# Side-chain choices for a nanobody against a DUF4160 protein

The target was a bacterial DUF4160 domain-containing protein, and the binder was a 124-residue nanobody.

Target sequence: MPSLLRWRGYRFFFYSADGWEPPHIHVVKDGKEAKIWLNDLNLAINLGYSAKELNEIIRKTREERDIFLEAWHDYFAN

Starting nanobody: QVQLVETGGGLVQPGGSLRLSCTASGFTNNVHEMNWVRQAPGKGLEWLSGILWNFGLKSYADSVKGRFTISRDNAKNTLYLQMNSLQPDDTAVYFCAREGEDSPSPYELEYYYWGQGTQVTVSS

Structure prediction before any mutation:
């Protein structure tokens, strides 16, 4: 599973098996997890994050979205 | 055949600087964060910094932000850590690390490939 970024204790990554899905990012910290679709920044999964934490995560994901999309497409281009 | 080799550690006075190097080879894809991690005497592992190799996205732990700079040289396949304003609390073994391809958990550093480490000692 390619890890792309660690930021404020959050780890941003995607699974190597998920290439059949639309581009997305998983974000984990302290046993909590979120899944965010990169094309529209909509939340797919929230396991334990508060609204304040999700807002922070989504803001950072928006900031790095183009890099995360490029990494996704580069990884799954084969 | 994965290999990570750190160099550049040593003894330095407080306030001093060092640059660590890590050469990496044998990986089957290039979309991975490369990391610096340290272990101080009697302490656990502390993640310091990462760079997304092909894209240059950098990140830093708060404990080193502003003092340490991660970079890479694609031609030499080498990762660097420039460490400035070193203090005794920075004394540790410094490792470069990169995650394994099929890690079952995003939290677990034991699924990373590790170099042998390089000792940094900050003392008068």
């Amino acid at each position: 599973m390619p890890s792309l970024l660690r930021w404020r204790g959050y780890r941003f990554f995607f699974y190597s098996a998920d290439g059949w899905e639309p581009p997305h990012i998983h974000v984990v910290k302290d046993g909590k997890e979120a899944k965010i679709w990169l094309n529209d920044l909509n939340l797919a999964i929230n396991l334990g994050y508060s609204a304040k934490e999700l807002n922070e995560i989504i803001r950072k994901t928006r900031e790095e979205r183009d890099i995360f999309l490029e990494a996704w497409h580069d990884y799954f281009a084969n | 055949q994965v290999q990570l080799v750190e160099t550049g550690g040593g003894l330095v006075q407080p306030g001093g600087s060092l640059r660590l190097s890590c050469t990496a080879s044998g990986f089957t894809n290039n979309v991975h964060e490369m990391n610096w991690v340290r272990q101080a005497p009697g302490k656990g592992l502390e993640w310091l910094s990462g760079i997304l190799w092909n894209f240059g996205l950098k990140s830093y732990a708060d404990s080193v932000k502003g003092r340490f700079t991660i970079s890479r040289d694609n031609a030499k396949n080498t990762l660097y850590l420039q460490m400035n304003s070193l203090q005794p609390d920075d004394t540790a073994v410094y490792f470069c690390a990169r995650e394994g391809e099929d890690s079952p958990s995003p939290y677990e550093l034991e699924y990373y490939y590790w170099g042998q480490g390089t000792q940094v000692t900050v003392s008068s």

Residues are numbered sequentially along each chain, not by an antibody scheme. All structures and binding outcomes here are computer predictions, not measurements.

In the starting design, CDR1 and CDR3 met the target's N-terminus, with backbone hydrogen bonds from binder E33 to target S3 and from binder E101 to target M1. Binder E33 and E99 formed salt bridges with target R6 and R11, respectively. The nanobody's V31, F55 and L57 lay along a helical stretch of the target between E64 and Y75, while its P106 rested against the target's strands.

## 1. V31F and S105W

V31, in CDR1, sat against target A71, D74 and Y75, while S105, in CDR3, only grazed target M1 and R11. Against the starting sequence, the V31F/S105W design lost on predicted affinity and was set aside. It had no reliable modelled pose. Phenylalanine may have crowded the helix, but either substitution could have been responsible.

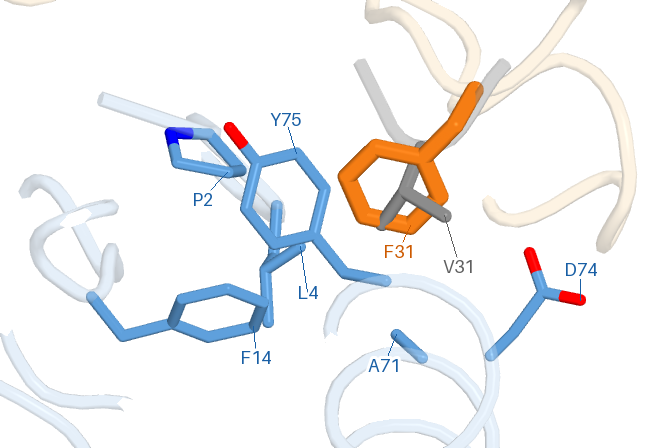
V31F among target P2, A71, D74 and Y75, with the old side chain gray, the new one orange and target residues blue. In every panel, a dashed line is a polar contact in that particular model; the text goes by what most predictions agree on, which may be fewer bonds.

## 2. P106R

P106, in CDR3, contacted target M1, R11, F13 and V28, and its backbone hydrogen-bonded to R11. With P106R, predicted binding held steady, and the parent sequence was retained. Arginine exchanged those contacts for a salt bridge to the target's E33, and binder E99 gained a hydrogen bond to target S3. The polar gains plausibly offset the lost packing.

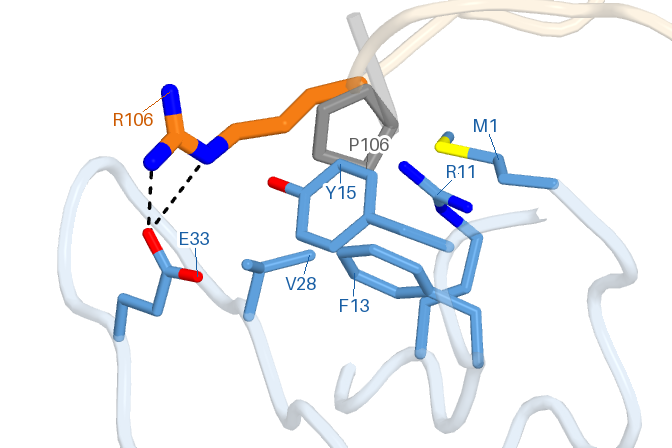
P106R with target M1, R11, F13, V28 and E33.

## 3. E99D and P104R

In CDR3, E99 touched target M1, hydrogen-bonded to the S3 backbone and paired with R11, while P104 merely brushed M1. Together, E99D and P104R increased the nanobody's predicted affinity, and both entered the parent sequence.

D99 kept the salt bridge, R104 found no lasting partner, and binder H32 came away from target P2. A shorter acid may have held its charge in place with less flexibility, but the contacts neither explain the gain nor assign it to one substitution.

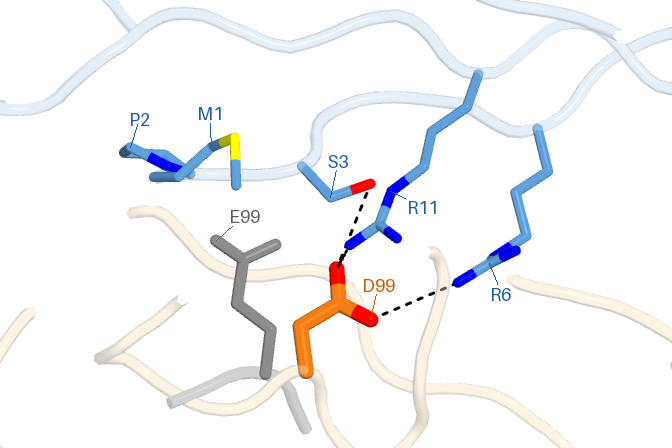
E99D with target M1, S3, R6 and R11.

## 4. N29S and S59G

N29, in CDR1, lightly touched target Y75, and S59, in CDR2, hydrogen-bonded to the backbone of target R6. The outcome of N29S with S59G was a predicted loss of binding. S29 still skimmed Y75, but G59 lacked the hydrogen bond, and binder E33 lost its contacts with target L5 and the R6 backbone. Removing the hydroxyl at 59 seems the likelier cause, though it was not tested alone.

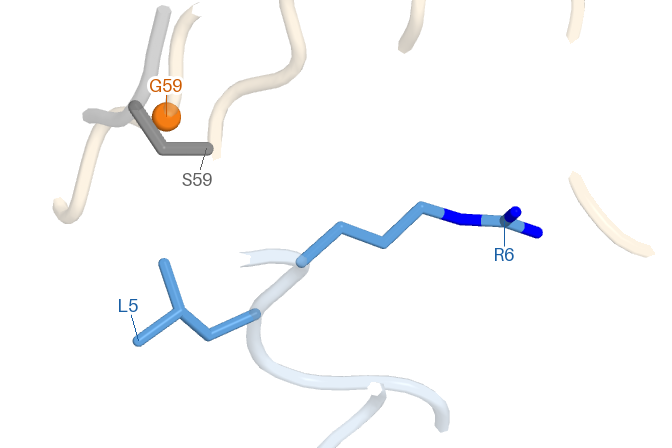
S59G beside target L5 and R6.

## 5. E33M

The binder's E33, in CDR1, lay across target S3, L5 and R6, with hydrogen bonds to S3 and the R6 backbone as well as its salt bridge. Against the parent sequence, the E33M design won on predicted affinity and was carried forward.

Methionine covered the same residues without those polar links, while binder D99 gained packing against target S3, and binder Y107 against target G31. Burying a carboxylate means stripping away its water, so a flexible nonpolar side chain probably filled this space at lower cost.

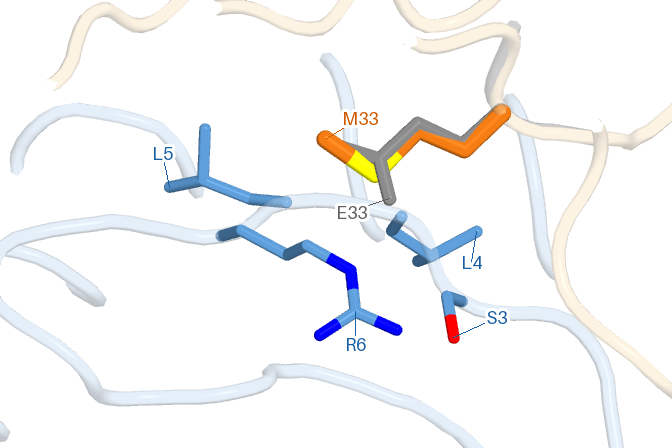
E33M along target S3, L4, L5 and R6.

## 6. D99I

In the new parent sequence, D99 nestled against target S3, hydrogen-bonded to it, and now formed its salt bridge with target R6. With D99I, predicted binding weakened sharply. Isoleucine scarcely reached S3, binder M33 shifted from target S3 and R6 toward L4, and binder P106 left target Y15. With position 33 now neutral, the aspartate may have been an important counter-charge for R6.

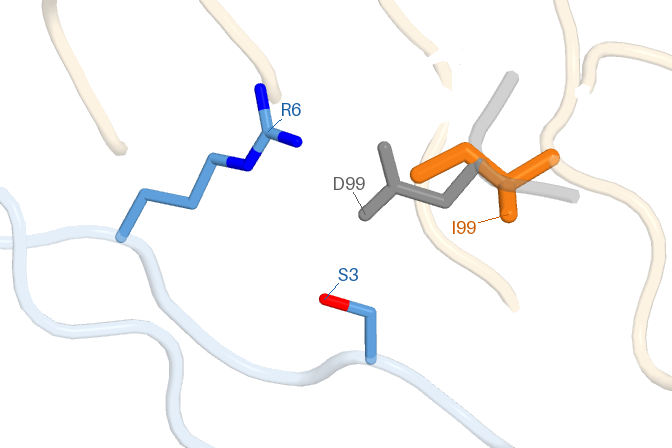
D99I beside target S3 and R6.

## 7. D99V

Valine, a smaller branched residue, replaced the same aspartate that linked target S3 and R6. The D99V substitution greatly decreased the nanobody's computed affinity. The complex could not be placed with confidence, but the result fits the same reading as isoleucine: a hydrocarbon supplies neither the charge nor the hydrogen bond.

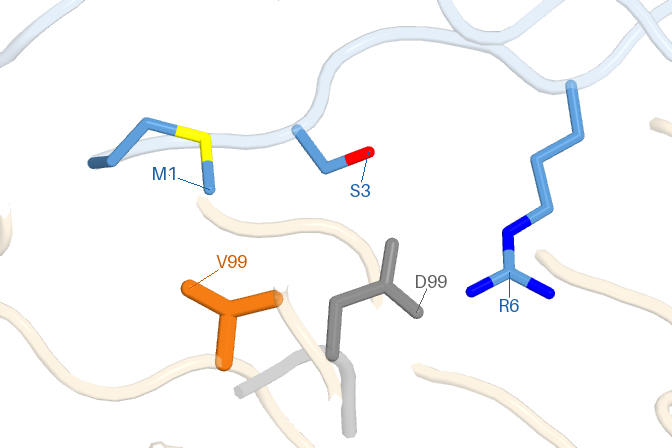
D99V with target M1, S3 and R6.

## 8. S59Y

S59 offered a small hydroxyl-bearing side chain to the backbone of target R6. The outcome of S59Y was a large loss of predicted binding, with no dependable pose to inspect. Tyrosine carries its hydroxyl beyond a rigid ring, probably too far out for a site so close to the target's main chain.

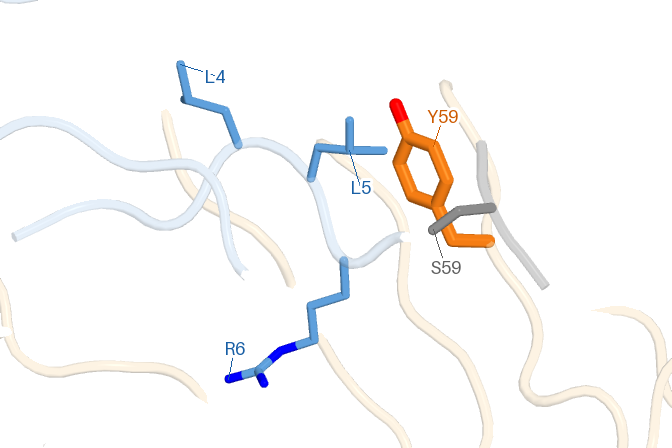
S59Y with target L4, L5 and R6.

## 9. L57W

L57, in CDR2, sat between the target's strand residue L5 and its helix residues E64 and I67. Against the parent sequence, the L57W design lost heavily on predicted affinity. No convincing arrangement emerged, and the indole may simply have been too large for the space between strand and helix.

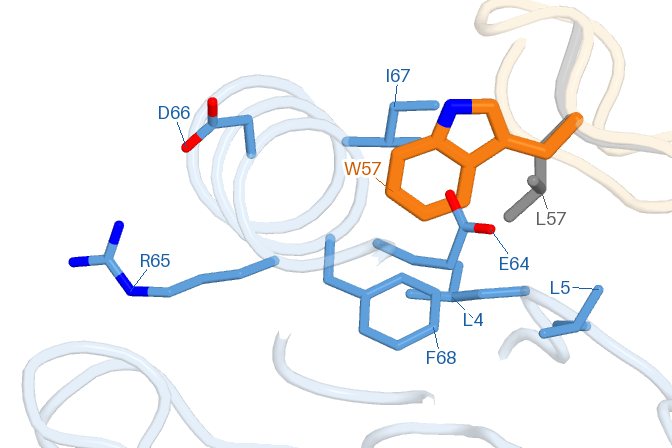
L57W laid onto the parent's pose, with target L5, E64, I67 and F68.

## 10. F55N and L57I

In CDR2, F55 covered target E70, A71 and D74, while L57 touched target L5, E64 and I67. With F55N and L57I, modelled binding weakened greatly, and the pose was uncertain. Asparagine removed a broad aromatic face, and isoleucine moved the branch point nearer the backbone. Either could have spoiled the fit along the helix.

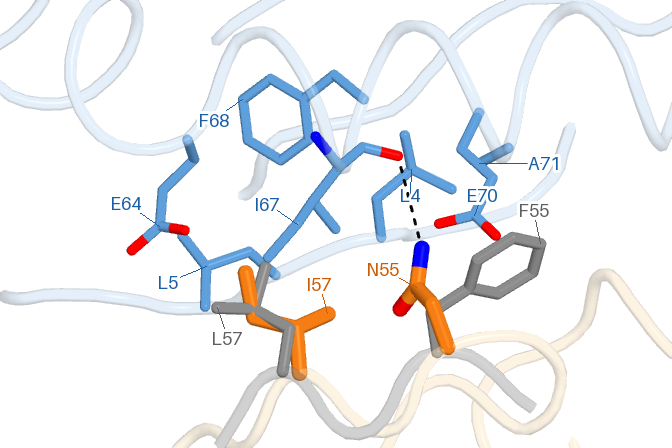
L57I and F55N with target L5, E64, I67, E70 and A71.

## 11. L57V

This design shortened the leucine that spanned target L5, E64 and I67. The L57V substitution markedly decreased the binder's predicted affinity. Valine reached only I67, and over in CDR3, P106 lost its hydrogen bond to target R11 and its packing with F13 and Y15. Taken with tryptophan, this suggests that the site needed leucine's length and shape, perhaps to seat the whole nanobody.

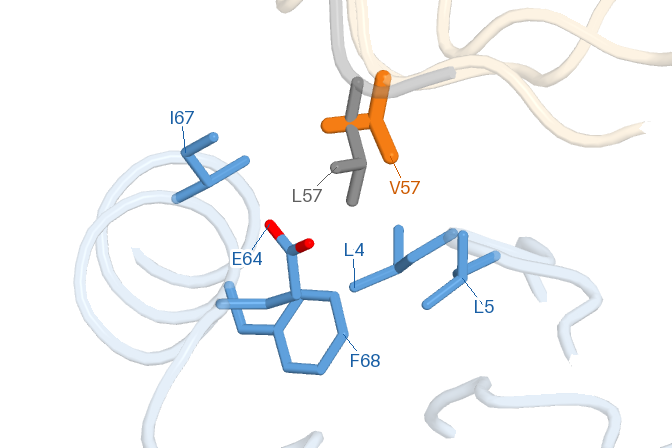
L57V with target L5, E64 and I67.

## 12. V31Y

V31 was tucked among target P2, A71 and Y75, where the N-terminus met the helix. The outcome of V31Y was a steep fall in predicted binding. Tyrosine made no persistent target contact, although binder F55 picked up target I67. The ring probably could not fit the valine's niche, consistent with the earlier design containing phenylalanine.

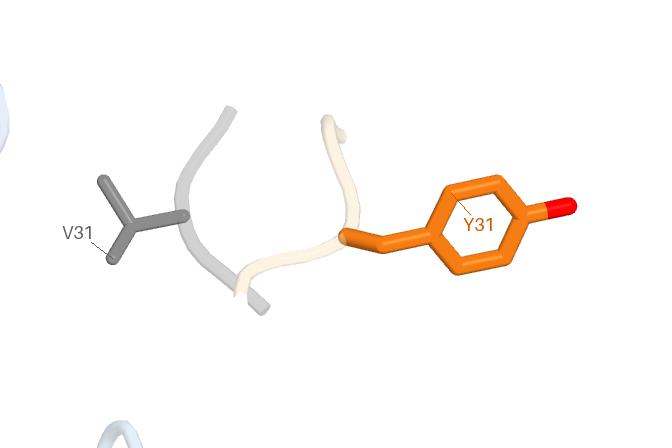
V31Y, with the old binder laid onto the new pose and no target residue near enough to draw.

## 13. S59Q and S105L

S59 held its hydrogen bond to the target R6 backbone, and S105 made only glancing contact with target M1. Against the parent sequence, the S59Q/S105L design lost on computed affinity.

Glutamine leaned on target L5 without that bond, and L105 remained peripheral. Binder R104 gained a salt bridge to target D18, but binder Y107 let go of target G31 and E33. The missing serine bond would fit the other results at 59, although L105 may have contributed.

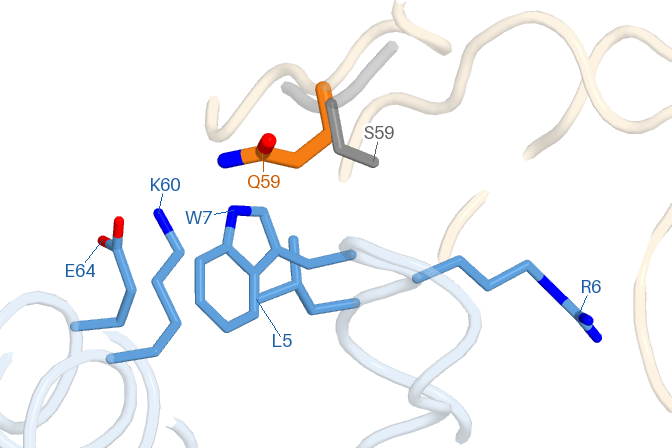
S59Q with target L5, R6, W7 and E64.

## 14. L52D

L52, in CDR2, made a hydrophobic contact with target L4. With L52D, predicted binding weakened severely, and no trustworthy pose remained. A charge pressed against leucine would be expected to lose its hydration with nothing in return.

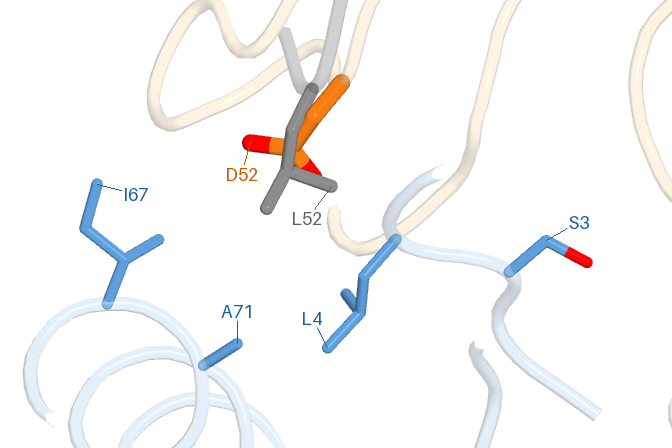
L52D with target S3, L4, I67 and A71.

## 15. N54G

N54, next to F55 in CDR2, had no stable contact with the target. The N54G substitution increased the nanobody's predicted affinity and joined the parent sequence. Glycine had no stable contact either, so the contacts offer no explanation. Its backbone freedom may have eased the turn that presents F55 and L57.

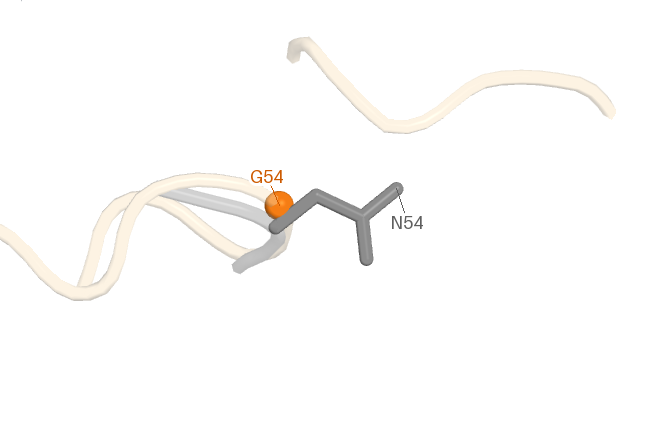
N54G, with no target residue near enough to draw.

## 16. V31M

V31 now touched target P2, A71, D74 and Y75. The outcome of V31M was a large loss of modelled binding. Methionine kept all of these except D74, a small difference for so large an effect. As with the aromatic replacements, the likely problem was excess size at a site suited to a compact residue.

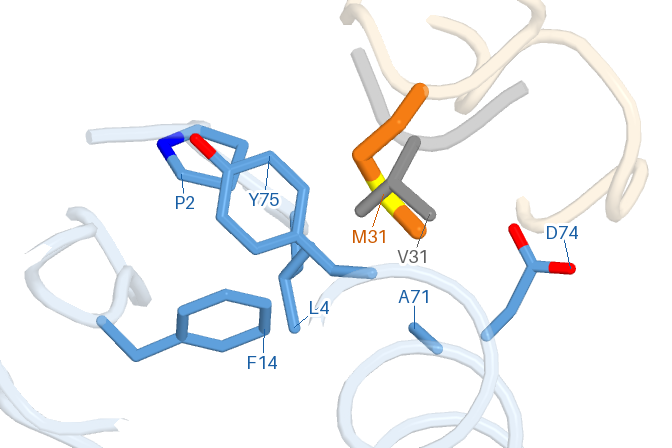
V31M among target P2, A71, D74 and Y75.

## 17. L57M and P106V

L57 contacted target L5, E64 and I67, while P106 lay against target M1, F13 and Y15 with a backbone hydrogen bond to R11. Against the parent sequence, the L57M/P106V design lost by a wide margin on predicted affinity.

Methionine kept leucine's partners and added target F68, and binder D102 gained a hydrogen bond to target S16, but V106 disengaged. That points toward position 106, where valine, unlike arginine earlier, made no replacement contact. A cost from methionine cannot be excluded.

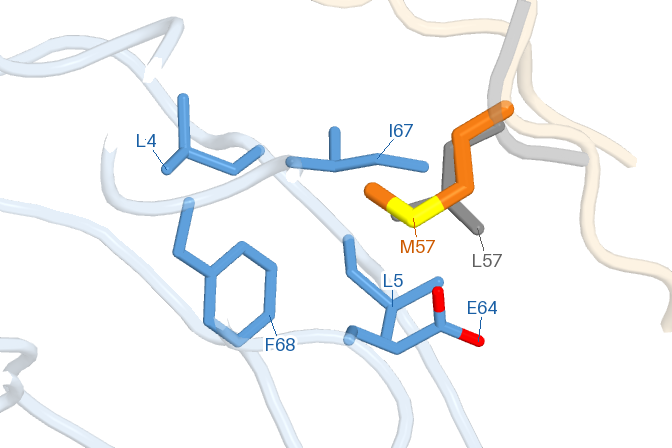
L57M with target L5, E64, I67 and F68.

## The best design and what the target wants

The best design was number 15, carrying E33M, N54G, E99D and P104R. Its predicted binding was far better than that of the start, with moderate confidence in the modelled interface.

Final sequence: QVQLVETGGGLVQPGGSLRLSCTASGFTNNVHMMNWVRQAPGKGLEWLSGILWGFGLKSYADSVKGRFTISRDNAKNTLYLQMNSLQPDDTAVYFCARDGEDSRSPYELEYYYWGQGTQVTVSS

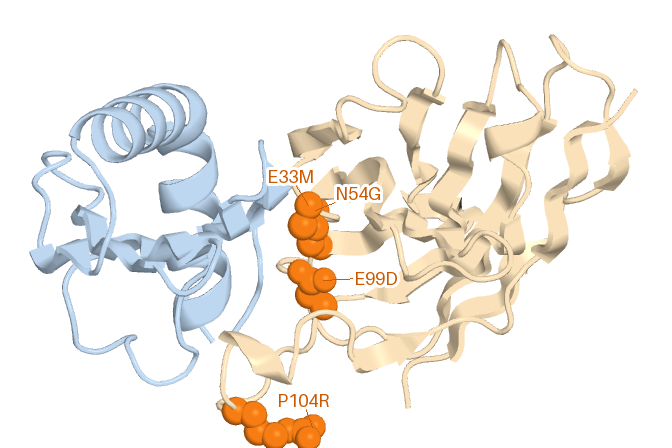
The final complex, with the target pale blue, the binder pale orange and side chains that differ from the start as orange spheres.

The predictions favor a binder that follows the target's N-terminal segment while covering the neighbouring helix. Along that segment, they prefer methionine to glutamate at binder position 33, over target S3 to R6, and leucine at 52 against target L4. Polar groups belong where they have well-placed partners: aspartate at 99 for target S3 and R6, and serine at 59 for the R6 backbone. Binder W47, E110 and Y111 also surrounded that arginine in the final model.

Along the helix, the predictions favor a close fit, with compact valine at 31 and leucine at 57. Phenylalanine at 55 is probably worth keeping, though it was never changed alone. Proline at 106 covered the target's F13 and Y15, and arginine there tied in the starting background. Glycine is favored at 54, while the separate value of R104 is unknown.

The predictions argue against extra bulk at 31 or 59, a much larger or shorter side chain at 57, an acid at 52, and a hydrophobic replacement for the aspartate at 99.